The target is the HTH araC/xylS-type domain of the Escherichia coli urease operon transcriptional activator.

Target sequence: QAITHLITQEPQKKWHLDDVAKALFTTPSTLRRHLNREGVSFRQLLLDVRMGMALNYLTFSNYSVFQISHRCGFGSNAYFCDVFKRKYNMTPSQFRLQ

Starting antibody Fv, with heavy (HC) and light (LC) chains each numbered sequentially: VH: QVQLQESGPGLVKPSETLSLTCTVSGFSVNEYQLHWVRQAPGKGLEWLGVIDSEGETDYNTPFTSRLTISVDTSKNQFSLKLSSVTAADTAVYYCARTRRLALEHWGQGTLVTVSS VL: EIVLTQSPDFQSVTPKEKVTITCRASQSVFNALHWYQQKPDQSPKLLIKHASLLASGIPSRFSGSGSGTDFTLTINSLEAEDAATYYCQQSFYSPPTFGQGTKLEIK

Here is the predicted structure of the unmutated complex.
Amino acid sequence: QAITHLITQEPQKKWHLDDVAKALFTTPSTLRRHLNREGVSFRQLLLDVRMGMALNYLTFSNYSVFQISHRCGFGSNAYFCDVFKRKYNMTPSQFRLQ
Amino acid sequence: QVQLQESGPGLVKPSETLSLTCTVSGFSVNEYQLHWVRQAPGKGLEWLGVIDSEGETDYNTPFTSRLTISVDTSKNQFSLKLSSVTAADTAVYYCARTRRLALEHWGQGTLVTVSS
Amino acid sequence: EIVLTQSPDFQSVTPKEKVTITCRASQSVFNALHWYQQKPDQSPKLLIKHASLLASGIPSRFSGSGSGTDFTLTINSLEAEDAATYYCQQSFYSPPTFGQGTKLEIK
């Protein structure tokens, strides 16, 4: 929750575990241990947060797929579309056309 | 207008294969993600699996060894086969179609009873 | 697997009253949370999609709110025809999962 909130405030930032630990007033090793107990990697958590934001934009906004990729902090439009398709078995464009 | 309708035998013997067909109209089976959901009498809803527009499937974990979902484009149908059934598989079976990940269109449901 | 816990399990309600039903997810599902109504011997019917969007043909007395882990379905002025079981369902993670249901009866 706290990590989700933090990332959502600056989604385009190149987040590393160290940055999140600093913002939450803890150490990277403490944070990594917490994430390991939860069974989730930081990389996967960051991806999930960005995807959740992207899904919200696809549903409630008129931003283009390219704009959504950029606003959510994906490295490229191609990567965003690939990850979205792997997750939902459709492209962002196909989702929106439904 | 979008419609889905389940069909198949209402009674299946234990250890046999439950086989159901969903006939759709108002769209083509290869255009949307198509789901099977079931509901045991007096119980809640349980997602079984999905087939996408490219024929790829994803099944709920308890059913991965027993469940097959397939599509017949020429008949505009998709189907469910559940092998090695027990009394625990007695349920109303629904086919459904998503729109933007929400299950927007449902069939009427068909009760399948597993009994000797 | 995401567990959705609804509250209450059952509620007996007087017509024209406001009813609220909650759904709590075991982890954030963002806004990928949907609500369904199921009347006896009928298939489920989509009411609310993506937490807050009213589905086509659904009366405006129904509304949804929330995001992340906490969601609410509201029926502003209950009608006799609203006696049903209500389910929440998340679509962010595979497998999609449903809440256990909330049964509403009319006094």

Every structure here, and every gain, loss or tie in binding, is computed rather than measured.

Round 1 tries LC H50->N, and the bottom line is far poorer predicted binding. In the starting design, this CDR-L2 histidine rests against target T59 and F60. With asparagine, the antibody cannot be placed reliably, which suggests that a small amide is no substitute for the ring.

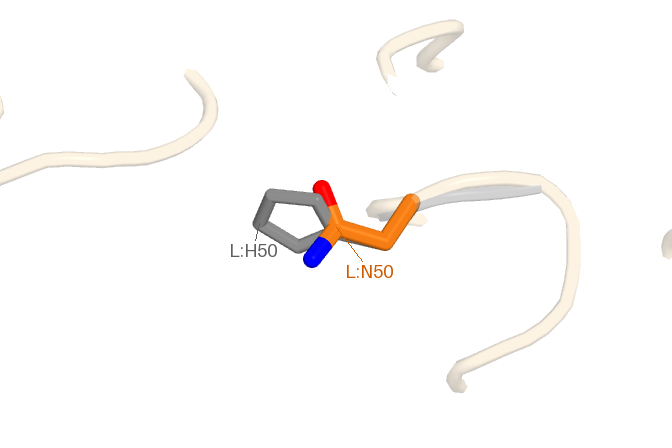
LC H50->N, with the old side chain in gray overlaid on the new pose in orange; target residues, blue in other close-ups, are too distant to draw. Each close-up shows one of several predicted models, with close polar atoms joined by dashes; the discussion ignores those that don't recur across predictions.

With LC H50->Y/LC F92->E in place in round 2, the target is predicted to be engaged far worse than by the working design, still the starting one. LC F92, in CDR-L3, lies against target D48, M51, G52 and K87, and its backbone hydrogen-bonds to target K87 and Y88. The mutant has no dependable pose. Glutamate would trade aromatic packing for a negative charge near target D48, a plausible penalty, though the LC H50 swap may also contribute.

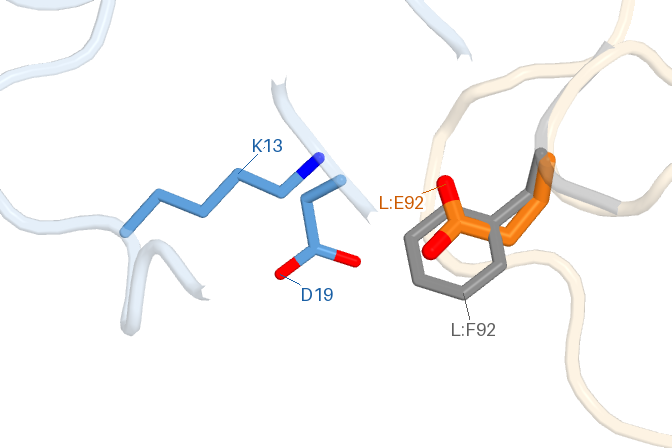
LC F92->E, old binder overlaid on the new pose, with target K13 and D19.

Round 3 puts LC N31->L/LC L53->T on the binder: modelled binding is about flat, and neither swap is kept. In CDR-L1, leucine gives up the hydrogen bond to target N56 but still touches that residue and reaches target F60. In CDR-L2, the shorter threonine only grazes target F60. Elsewhere, new contacts such as LC F30 with target T4 appear, while the salt bridge from HC E54 to target K85 goes. These gains and losses may cancel.

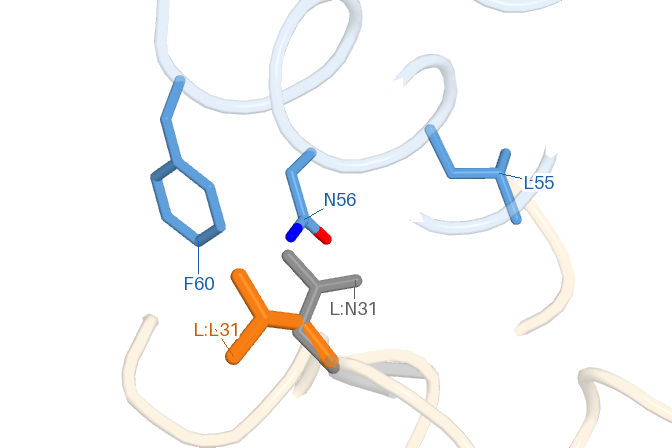
LC N31->L with target L55, N56 and F60.

The HC Q33->H/LC F30->S mutant of round 4 is expected to bind far less avidly than the working design. HC Q33, in CDR-H1, hydrogen-bonds to the backbone of target Y88 and touches M90, while LC F30, in CDR-L1, covers target D48, V49 and G52. Serine probably leaves that helix surface bare, but no trustworthy complex emerges and the swaps cannot be judged separately.

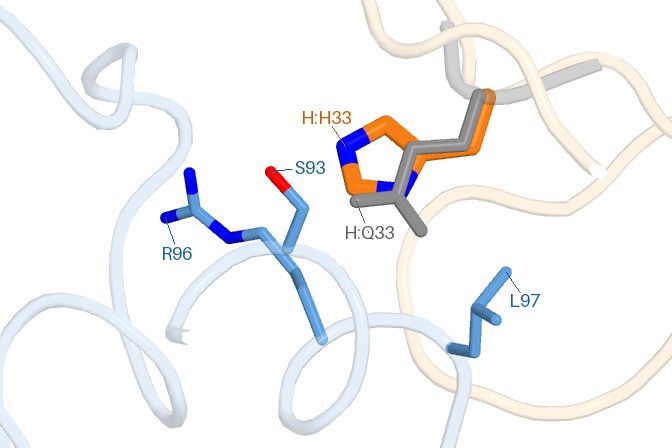
HC Q33->H, old binder overlaid on the new pose, with target S93, R96 and L97.

The verdict on round 5, HC Q33->N/LC F30->K/LC A32->I, is much poorer predicted binding, with no settled pose. The HC amide shortens, a flexible charged chain replaces the LC F30 ring, and a branched residue replaces a CDR-L1 alanine that only brushes target L55. Losing the ring is a reasonable suspect, shared with round 4 but isolated in neither.

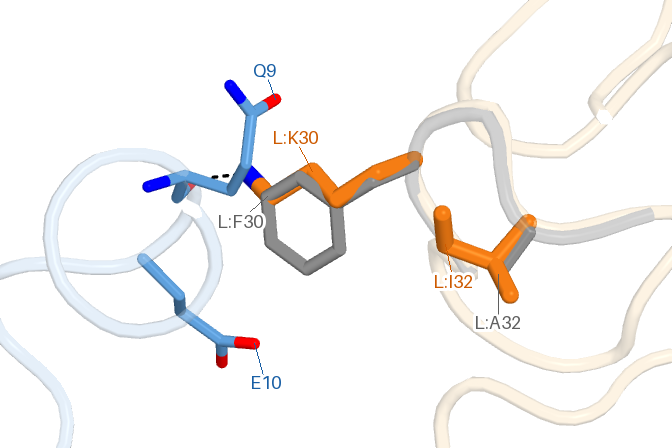
LC F30->K/LC A32->I, old binder overlaid on the new pose, with target Q9 and E10.

With LC F30->Y/LC N31->R in round 6, predicted engagement is better, and this becomes the working design. Tyrosine keeps a ring on target D48, V49 and G52. Arginine preserves the hydrogen bond to target N56 and shifts its packing to F60. Its length and polar tip may let it do both jobs, although the credit belongs to the pair of swaps.

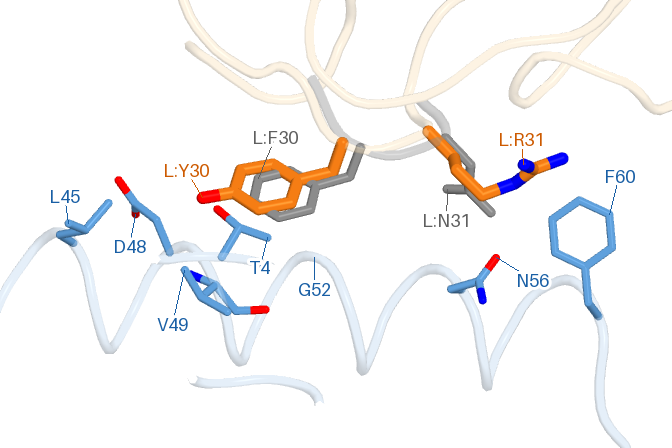
LC F30->Y/LC N31->R with target residues including D48, V49, G52, N56 and F60.

Round 7 makes HC Q33->L/HC R100->V/LC R31->N: computed binding is sharply down, and the pose is uncertain. HC R100, in CDR-H3, hydrogen-bonds to the backbone of target F95, R96 and Q98 and lies against them. A valine side chain cannot make those bonds, nor can leucine replace the HC Q33 bond to target Y88. Since the LC swap merely restores the starting residue, the HC swaps are the likelier cause.

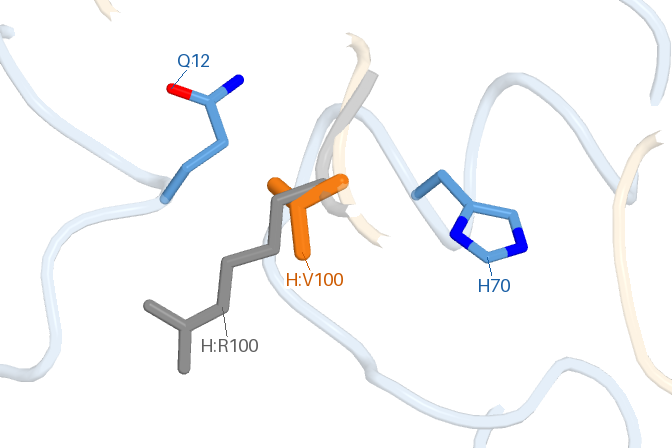
HC R100->V, old binder overlaid on the new pose, with target Q12 and H70.

Round 8's LC L53->Q/LC F92->K mutant is predicted to bind much less avidly than the working design. Leucine on target F60 and phenylalanine on the patch around target M51, G52 and L55 both give way to polar side chains. No reliable pose shows what these do, but lost hydrophobic packing is a likely explanation.

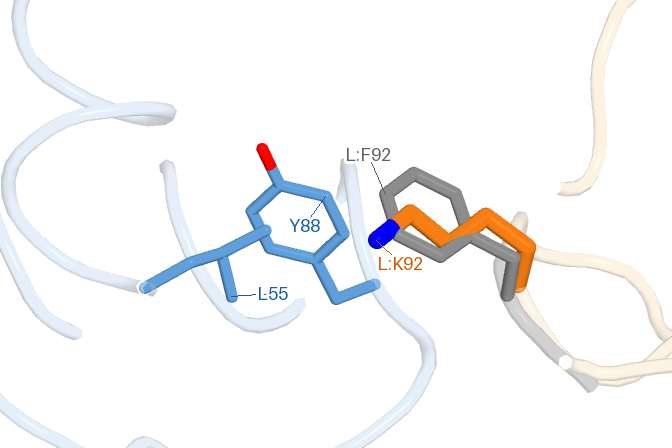
LC F92->K, old binder overlaid on the new pose, with target L55 and Y88.

For LC F92->W in round 9, the bottom line is poorer predicted binding. Tryptophan stays on the same patch but loses the contact with target L55 and the backbone hydrogen bond to target Y88. Nearby, LC Y93 loses its hydrogen bond to target D48, and LC R31 shifts its packing from target F60 to N56. The larger ring seems to fit only by disturbing its neighbours.

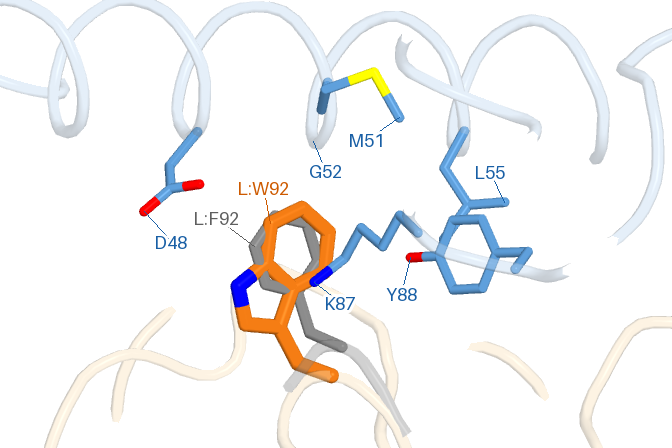
LC F92->W with target D48, M51, G52, L55, K87 and Y88.

With HC S53->T in round 10, the modelled target is engaged about as well as before, and the working design stands. Neither residue at this CDR-H2 position makes lasting contact with the target. HC Q33 gains a hydrogen bond to the backbone of target N89, perhaps offset as HC D52 stops touching that residue and LC F92 leaves target L55.

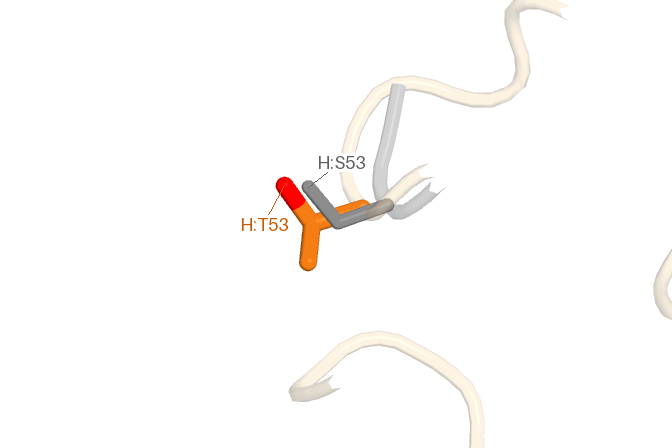
HC S53->T, with no target residue near enough to draw.

Round 11 places LC F92->V on the binder: predicted binding falls far below the working design's, and no convincing pose remains. This lone swap shows how much the model depends on the phenylalanine. Valine is hydrophobic too, but is probably too short to span the surface from target D48 and L55 across to K87.

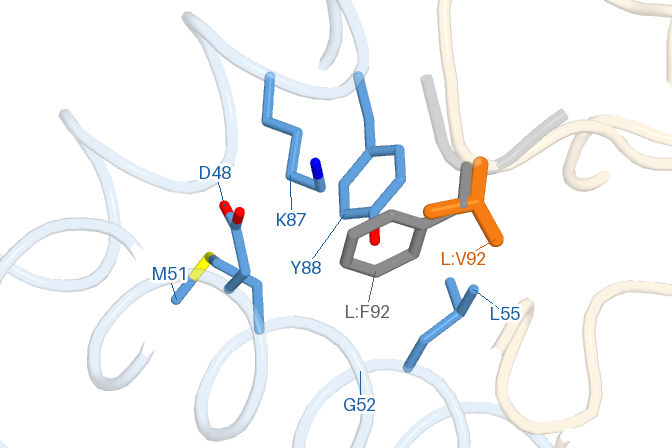
LC F92->V with target D48, M51, G52, L55, K87 and Y88.

In round 12, the HC L101->Q/LC R31->N/LC L53->W mutant is expected to bind far less avidly. It makes polar the CDR-H3 leucine that sits against target Y88 and F95, removes the arginine reaching target N56 and F60, and enlarges another partner of target F60. Any of these could hurt, and the pose is too uncertain to say which does.

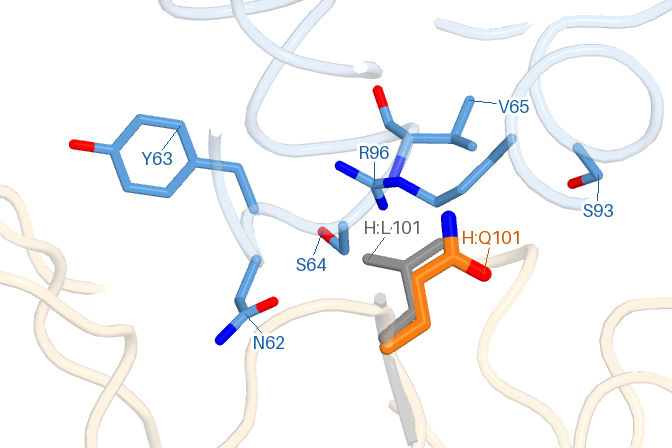
HC L101->Q, old binder overlaid on the new pose, with target N62 to V65, S93 and R96.

The verdict on HC D58->T in round 13 is slightly improved predicted binding, and the swap joins the working design. It removes a negative charge from CDR-H2, but neither side chain touches the target consistently, so the contacts do not explain the gain.

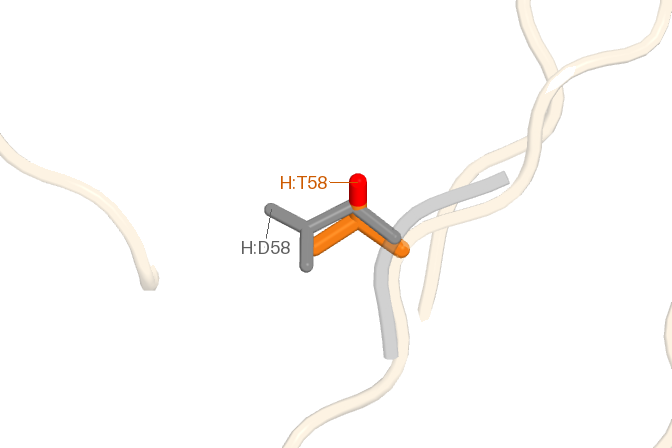
HC D58->T, with no target residue near enough to draw.

With HC L101->N/LC Y30->R in round 14, computed engagement is far worse than the working design's, with no well-defined pose. The leucine on target L55, Y88 and F95 becomes a small amide, and the ring on target D48, V49 and G52 becomes a charged chain. Both swaps plausibly cost nonpolar packing, and any attraction between arginine and target D48 fails to rescue the pair.

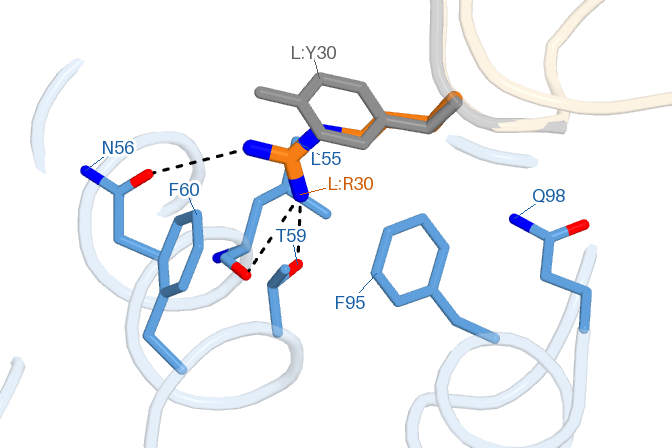
LC Y30->R, old binder overlaid on the new pose, with target L55, N56, T59, F60, F95 and Q98.

Round 15 brings HC Q33->N/LC A32->M/LC P96->W: predicted binding is slightly up, and all are kept. Asparagine retains the bond to the target Y88 backbone but no longer touches M90, and methionine settles against target L55. The CDR-L3 tryptophan makes no persistent target contact. LC H50 gains target F95, while HC L101 leaves target L55, HC R99 loses packing with target Q98, and LC R31 loses its hydrogen bond to target N56. These trades may explain why the gain is small. HC Q33->N also appears in round 5, so that loss probably involves its companion swaps.

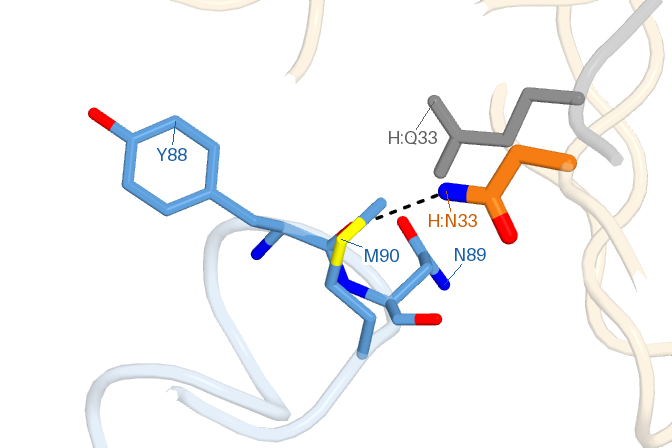
HC Q33->N with target Y88, N89 and M90.

The best design overall carries HC Q33->N/HC D58->T/LC F30->Y/LC N31->R/LC A32->M/LC P96->W. It has a confidently modelled interface and is predicted to bind far better than the start.

Final sequence: VH: QVQLQESGPGLVKPSETLSLTCTVSGFSVNEYNLHWVRQAPGKGLEWLGVIDSEGETTYNTPFTSRLTISVDTSKNQFSLKLSSVTAADTAVYYCARTRRLALEHWGQGTLVTVSS VL: EIVLTQSPDFQSVTPKEKVTITCRASQSVYRMLHWYQQKPDQSPKLLIKHASLLASGIPSRFSGSGSGTDFTLTINSLEAEDAATYYCQQSFYSPWTFGQGTKLEIK

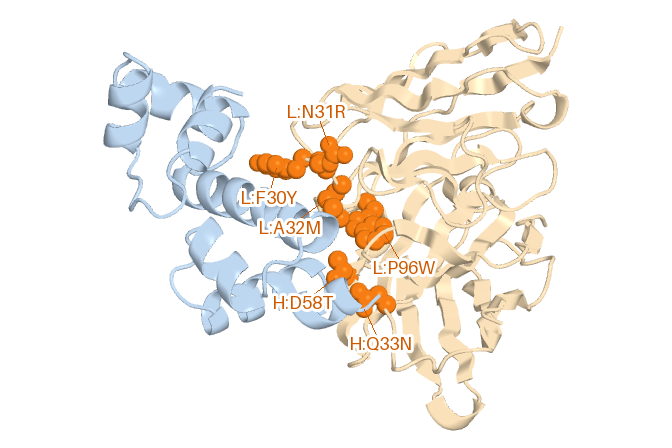
The whole final complex, with the target pale blue, the binder pale orange and side chains that differ from the start as orange spheres.

The predictions favor aromatic rings against the target helix around D48 to L55. The clearest case is LC F92, where tryptophan is worse and valine far worse. LC position 30 accepts phenylalanine or tyrosine, while every combination that removes its ring fares badly. LC H50, near target T59, is also worth keeping. Long side chains at LC R31 and LC M32 reach target F60 and L55 respectively, though each is favored only as part of a group of swaps.

On the HC side, the favored design has an amide at position 33 for the target Y88 backbone, HC R100 for the target's C-terminal backbone, and hydrophobic HC L101 against target Y88 and F95. These preferences rest on contacts and combined swaps. HC E54 with target K85, HC D52 with target N89 and LC Y93 with target D48 add polar contacts that no swap tests directly. Above all, the predictions argue against replacing the interface's rings and HC L101 with small, polar or charged side chains.